Scientist: A phenylalanine stands out at this site, in the middle of a run of three aromatic residues. The target is a bacterial protein containing an RNA polymerase sigma factor 70 region 4 type 2 domain, and the design is a 65-residue minibinder.

Target sequence: MTHSEYSRLLAADRNRAHQALYDEYINYVYTIVFNRLRSCGTREDMGECVTDIFYEVFAHYDESMAVSEDIRGFIAAVAYRKSATFFRRLCRSSSRSVSLGDELTEMLPSDENISVNAELKEQRRILLELVDSLGEPDSTIIIQKFFYGRSAAEISKLVTLSPMMVRVRSSRALKKLRRLLTDKGITI

Starting binder: MISKEVQQIRRIVKRYGVSGKIYIAGMLAYMLYVDELGDDDSEEAKKEFIEVFEEFVEEYVEKQR

Predicted starting complex, target first:
Amino acid sequence: MTHSEYSRLLAADRNRAHQALYDEYINYVYTIVFNRLRSCGTREDMGECVTDIFYEVFAHYDESMAVSEDIRGFIAAVAYRKSATFFRRLCRSSSRSVSLGDELTEMLPSDENISVNAELKEQRRILLELVDSLGEPDSTIIIQKFFYGRSAAEISKLVTLSPMMVRVRSSRALKKLRRLLTDKGITI
Amino acid sequence: MISKEVQQIRRIVKRYGVSGKIYIAGMLAYMLYVDELGDDDSEEAKKEFIEVFEEFVEEYVEKQR
Repeated sequence: MTHSEYSRLLAADRNRAHQALYDEYINYVYTIVFNRLRSCGTREDMGECVTDIFYEVFAHYDESMAVSEDIRGFIAAVAYRKSATFFRRLCRSSSRSVSLGDELTEMLPSDENISVNAELKEQRRILLELVDSLGEPDSTIIIQKFFYGRSAAEISKLVTLSPMMVRVRSSRALKKLRRLLTDKGITI
Repeated sequence: MISKEVQQIRRIVKRYGVSGKIYIAGMLAYMLYVDELGDDDSEEAKKEFIEVFEEFVEEYVEKQR
């Protein structure tokens, strides 16, 4: 969606314009939020962050501040800033770890299951951190292709690259991920 | 929704109580397998990987007895 298209929809019907923007960009925004918060945030935290992003987009949109025809850049800027703020509050704040710890204690099964689940959770965290370290758009490509099973055509729309470039970047990013895991002592 | 294959790798590792390093190795092997399939990443091919992976984990556990 372009800035011109969105501005026209806003002038005609604000509620329809907001719904159209949400429907088009919800998956893109969720991808950015998930990539940032997956290591320490709950699904509820991600939902709250997504809600805050769209609220700011709807409240603070100004076409005169556009740097490109495509509104995607503005939405991405809001999403990156908001998700970074949530990350600092949830993942790097000592006060947040106390609250999360209480919730996890209530949900954990037996002591033996706690040890197995904790190690598995830690290894998933390590993998996802290494995927995140690949940077954008490669971290999104890996997540969407291999964890969500999306096609190169679907991913190309999310990352604004041709399907061919998505395939090329995916293969290169996976080879880099393999090297990173080898450096951590994980080989096939 | 996370793919069935990713969920199954996690369930197999948990079911057999193996090290979380086996989870990472399984995920890497899965991603390499899907990458080599390219456009022919059918449900049947992915299901075959999961069957082979579970056999590997079963054998791994048996050797540790």

Colleague: That is target F147, which hydrogen-bonds backbone to backbone with binder S3 and lies against binder V6 and M27. Every structure here, and every gain, loss or lack of change, is computed rather than measured.

Scientist: What does the swap R11E do in the binder's first helix?

Colleague: It is predicted to be neutral. Neither side chain makes lasting contact with the target, which probably explains why reversing the charge matters so little. The starting design stays.

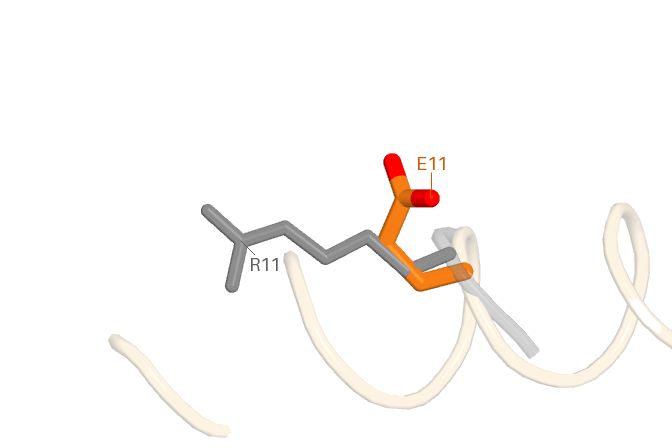
R11E has no target residue near enough to draw; close-ups show the old side chain in gray, the new one in orange and target residues in blue. These views use one predicted model apiece and draw its polar contacts as dashes; the text counts only contacts that most of the models share.

Scientist: And L28I, in the second helix?

Colleague: Predicted affinity falls, so the leucine stays. L28 rests against target R178, L181 and I188, while the variant cannot be placed reliably. Isoleucine branches closer to the backbone and may fit this patch poorly.

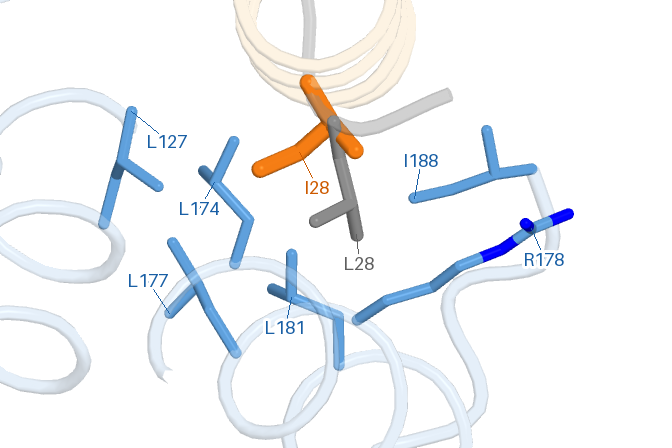
L28I is shown with target L174, R178, L181 and I188.

Scientist: What about Y23Q in the same helix?

Colleague: It is predicted to be very harmful and is dropped. Y23 lies against target L120 and R124, and with glutamine the binding arrangement is uncertain. The ring probably offers those side chains a broad surface that a flexible amide cannot.

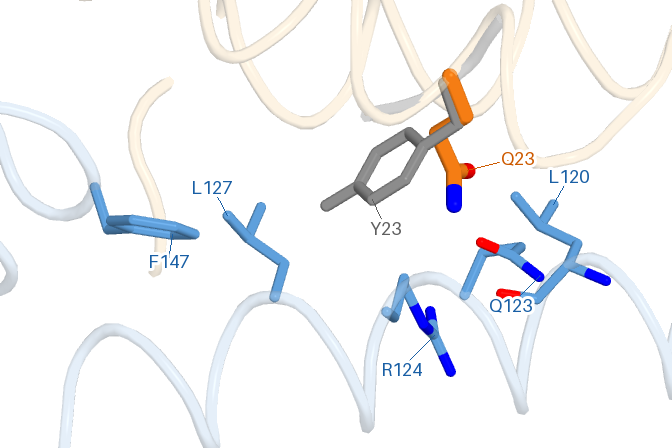
Y23Q is laid onto the earlier pose, near target L120, Q123 and R124.

Scientist: And Y23V?

Colleague: Predicted affinity falls sharply, again without a dependable model of the complex. Valine is nonpolar but short, so spanning target L120 and R124 seems to take the ring's size and shape. Y23 stays.

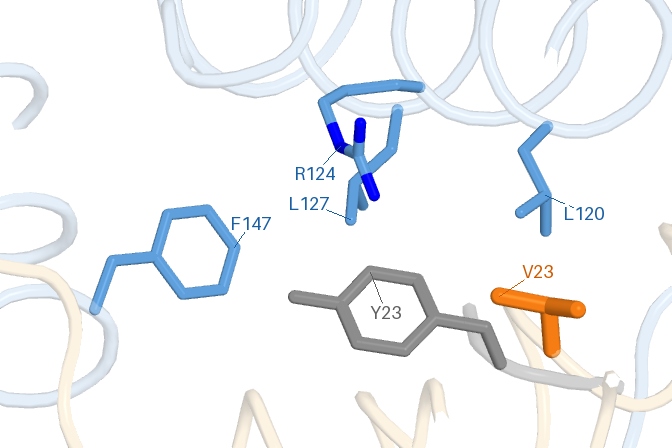
Y23V appears beside target L120, R124, L127 and F147.

Scientist: How does I24V fare, one position along?

Colleague: Predicted affinity rises, making this the best design so far. V24 keeps isoleucine's contacts with target Q123, L181 and I186 and adds L127, while binder K21 now reaches target Q123 and I186. The smaller side chain may let the helix settle closer.

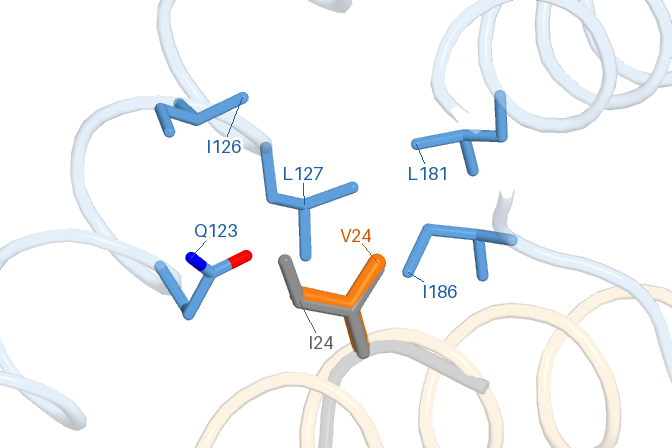
I24V is shown among target Q123, L127, L181 and I186.

Scientist: With V24 carried forward, what comes of V34Y+D39Y?

Colleague: The pair is predicted to be strongly deleterious and is discarded. V34, in the second helix, touches target F146, and D39, in the following loop, forms a salt bridge with target R167. The variant has no trustworthy placement. Added bulk or lost charge could be responsible.

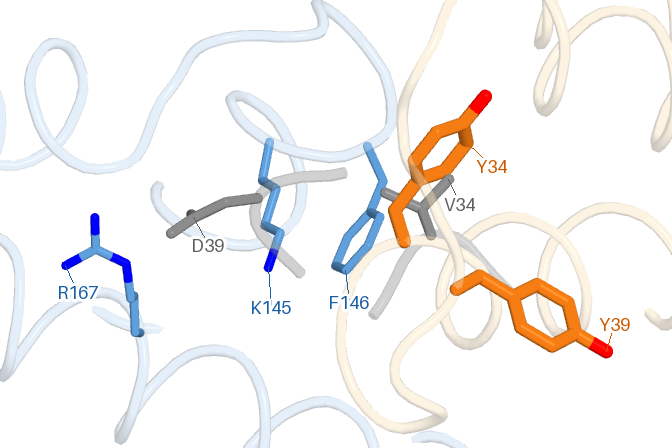
V34Y+D39Y is overlaid on the earlier pose, with target K145, F146 and R167.

Scientist: What happens with M31A in the second helix?

Colleague: Predicted affinity decreases greatly, so M31 remains. Methionine reaches target F146, L174 and L177. Alanine loses L177, the binder shifts, and binder R10 parts from target R124. The long side chain probably fills a hydrophobic space that helps seat the helix.

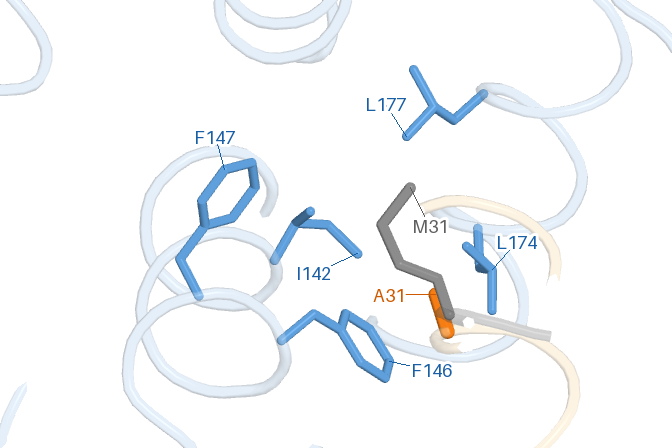
M31A is shown facing target F146, F147, L174 and L177.

Scientist: And Q7K+L32Q, with a swap in each of the first two helices?

Colleague: This step is predicted to be harmful and is not kept. Position 7 has no lasting target contact with either residue. L32 touches target L174, R178 and I188, whereas Q32 misses I188. Lost nonpolar contact may be the cost, though neither swap is tested alone.

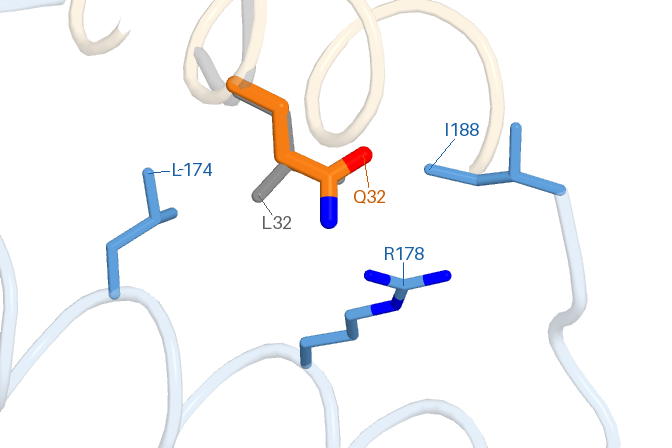
L32Q appears with target L174, R178 and I188.

Scientist: What does Y30M do in the second helix?

Colleague: Predicted affinity decreases, and Y30 stays. Both residues only graze target F146, and binder M31 even gains contact with target F147. The contacts don't explain this result.

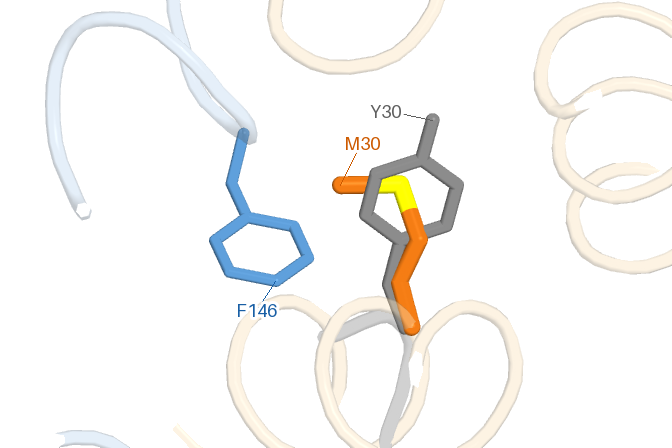
Y30M is shown next to target F146.

Scientist: How about R10A+K14L+L32Q?

Colleague: Together they are predicted to be beneficial, giving a new best design so far. In the first helix, A10 removes a positive charge close to target R124. K14 touches target L120, but L14 also reaches L108, V116 and N117. Binder I2 gains target L100 and E103, and binder Q7 gains target M107.

In the second helix, Q32 loses target I188 and only skims L174 and R178, and the contacts gained with I24V disappear. Less repulsion and better hydrophobic packing along the first helix may outweigh those losses, but no single swap can take the credit.

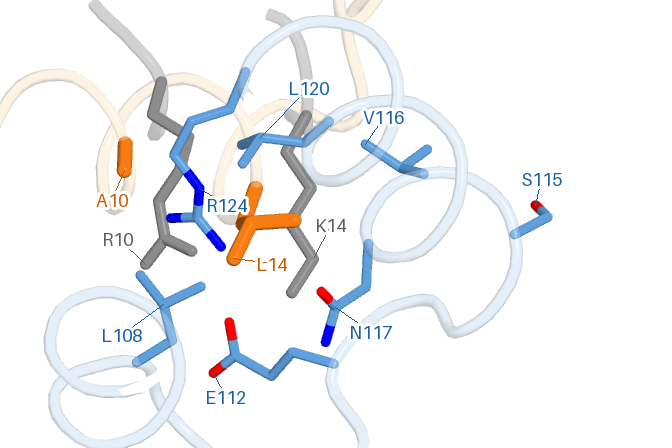
R10A+K14L is shown with target L108, V116, N117, L120 and R124.

Scientist: Building on that, what about A25Q+L28F in the second helix?

Colleague: Predicted affinity increases, and both swaps are carried forward. A25 only brushes the end of the target chain, while Q25 hydrogen-bonds to the backbone of target T187. F28 retains target R178, L181 and I188 and adds L174 and L177. The ring may fill this patch in a way isoleucine cannot, though either swap could drive the gain.

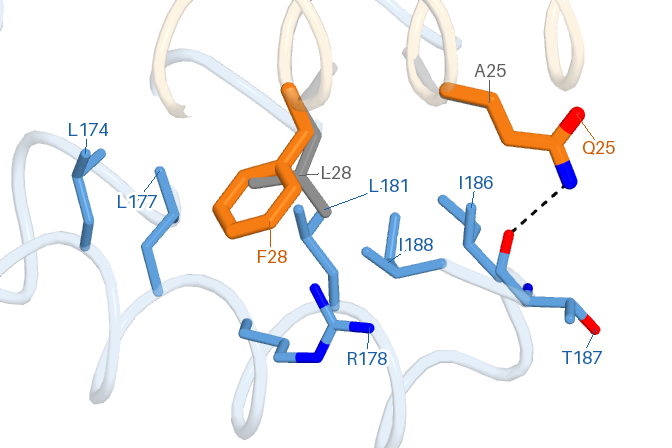
A25Q+L28F appears against target L174, L177, R178, L181, T187 and I188.

Scientist: What is the effect of G17I+M27I+V34I?

Colleague: It is predicted to be highly deleterious, and none is kept. G17 sits in a loop, just brushing target N113 and V116. In the second helix, M27 meets target L127 and F147, and V34 meets target F146. The variant's position is uncertain. Isoleucine could restrict the loop or fit poorly at either helical site.

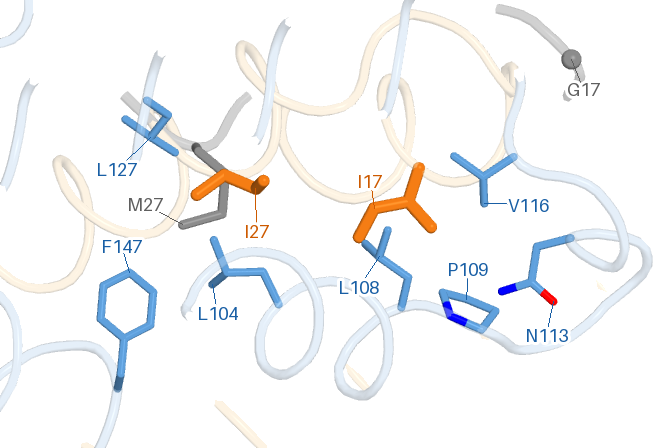
G17I+M27I is shown with target N113, V116, L127 and F147.

Scientist: And I2N+G20Y?

Colleague: Predicted affinity falls steeply, so both are dropped. I2, in the binder's opening loop, nestles among target L100, E103, L104, M107 and Y148, whereas polar N2 only grazes F147 and Y148. In the second helix, Y20 presses against target E119 and Q123, replacing glycine's backbone hydrogen bond to E119. The binder shifts and its first helix loses contacts. A lost hydrophobic anchor, crowding, or both could explain it.

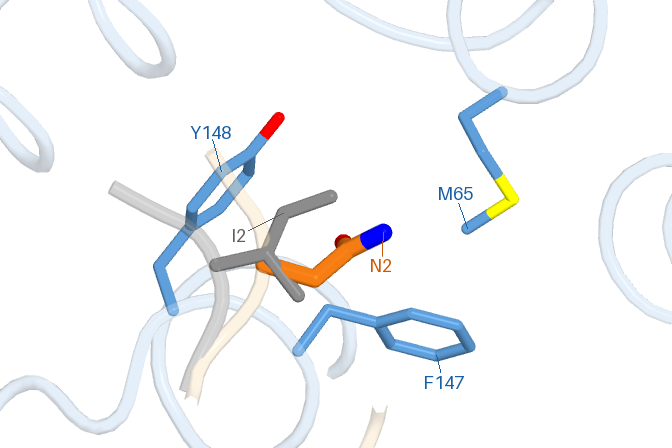
I2N is shown near target M65, F147 and Y148, with the old binder laid onto the new pose.

Scientist: What about S19P, in the loop before the second helix?

Colleague: It is predicted to be harmless, with no gain, so S19 stays. Either residue makes only glancing contact with target E119, and the loop apparently accommodates proline's rigid backbone.

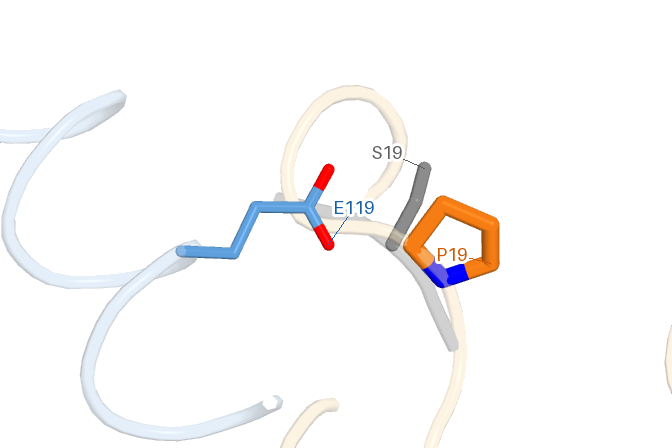
S19P appears beside target E119.

Scientist: How does G20K+D39W turn out?

Colleague: Predicted affinity decreases sharply, and the pair is set aside. K20 keeps the backbone hydrogen bond to target E119 and leans on E119 and Q123. W39 trades the salt bridge with target R167 for a broad contact that includes K145, I155 and R167. Meanwhile, binder D35 loses target S171, and binder V13 loses target L120. The added bulk may disturb the fit elsewhere, so a wider contact need not be a better one.

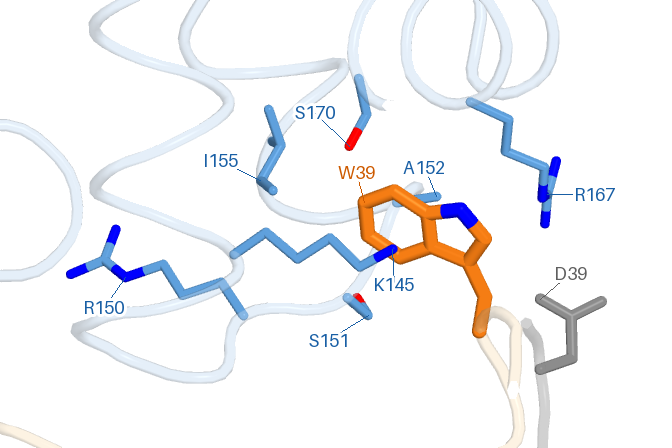
D39W is shown among target K145, S151, A152, I155 and R167.

Scientist: And L14K+G20A?

Colleague: That step is predicted to be very harmful and is not adopted. K14 gives up leucine's patch around target L108, V116 and L120, only skimming D111 and N117. A20 touches target E119 and Q123 but lacks the backbone hydrogen bond, and binder V13 again loses target L120. Charge probably suits the leucine's patch poorly, and even a methyl group may crowd position 20.

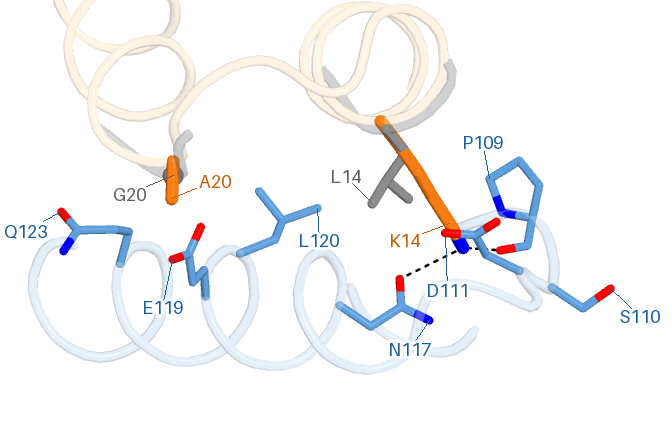
L14K+G20A appears with target D111, N117, E119, L120 and Q123.

Scientist: What does D35H do in the second helix?

Colleague: Predicted affinity is about level, so D35 stays. Aspartate forms a salt bridge with target K145 and a hydrogen bond with S171. Histidine loses both, but still lies against target F146, S171 and L174 and adds S170. Its ring may make up for the lost polar bonds.

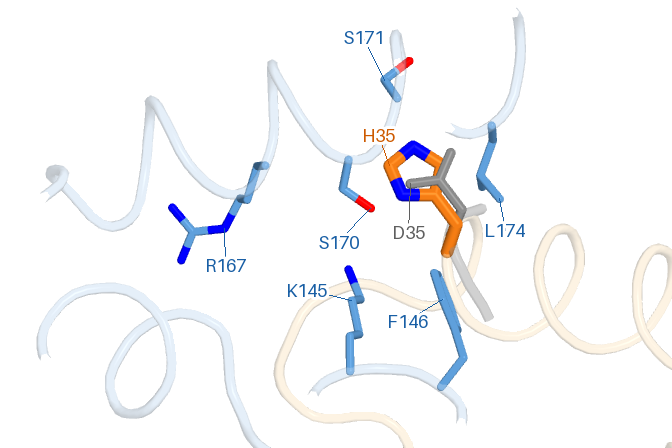
D35H is shown with target K145, F146, S170, S171 and L174.

Scientist: What about L14F+D35A?

Colleague: The pair is predicted to be deleterious and is dropped. F14 touches target P109 and N117 but loses L108, V116 and L120. A35 keeps only target F146, with neither aspartate's polar bonds nor histidine's reach. Either loss could account for the result.

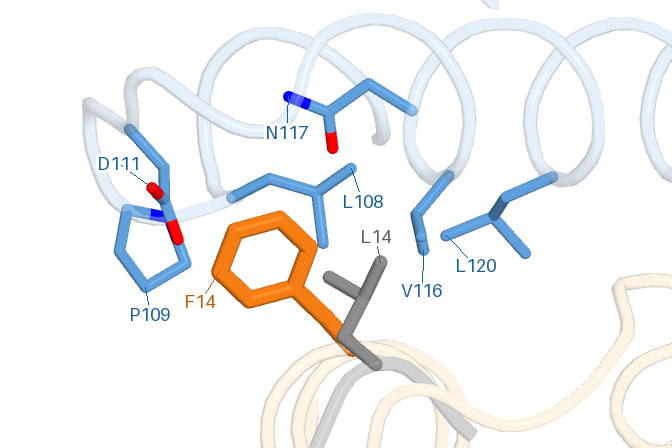
L14F appears near target L108, P109, V116, N117 and L120.

Scientist: Which design is best overall?

Colleague: The one carrying R10A+K14L+I24V+A25Q+L28F+L32Q. It is predicted to be far better than the start, and its interface is modelled with confidence.

Final binder: MISKEVQQIARIVLRYGVSGKIYVQGMFAYMQYVDELGDDDSEEAKKEFIEVFEEFVEEYVEKQR

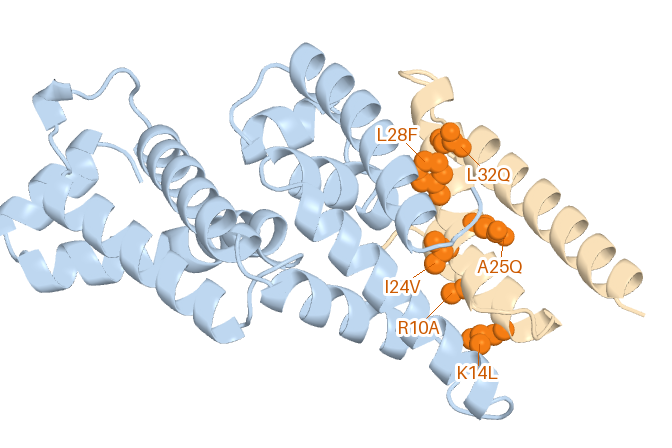
The whole final complex shows the target in pale blue and the binder in pale orange, with side chains that differ from the start as orange spheres.

Scientist: So what does this target want from a binder?

Colleague: The predictions favor a closely fitted, largely nonpolar face on the second helix. Single swaps give the clearest evidence: aromatic Y23 against target L120 and R124, compact V24 near target L181 and I186, and long M31 against target F146 and L174. Y30 is also preferred to methionine, for unclear reasons.

Combined swaps suggest, less directly, F28 among the target's leucines, Q25 bonding to the target's T187 backbone, aliphatic I2 and L14, and a small uncharged residue at position 10. The favored design also keeps S3, V6 and M27 against target F147, V34 against target F146, and acidic D39 paired with target R167. Binder position 35 accepts aspartate or histidine.

The predictions argue against shrinking binder positions 23 or 31, or putting isoleucine at 28. They also discourage any side chain at 20 and an aromatic residue at 39, although those changes appear only alongside other swaps.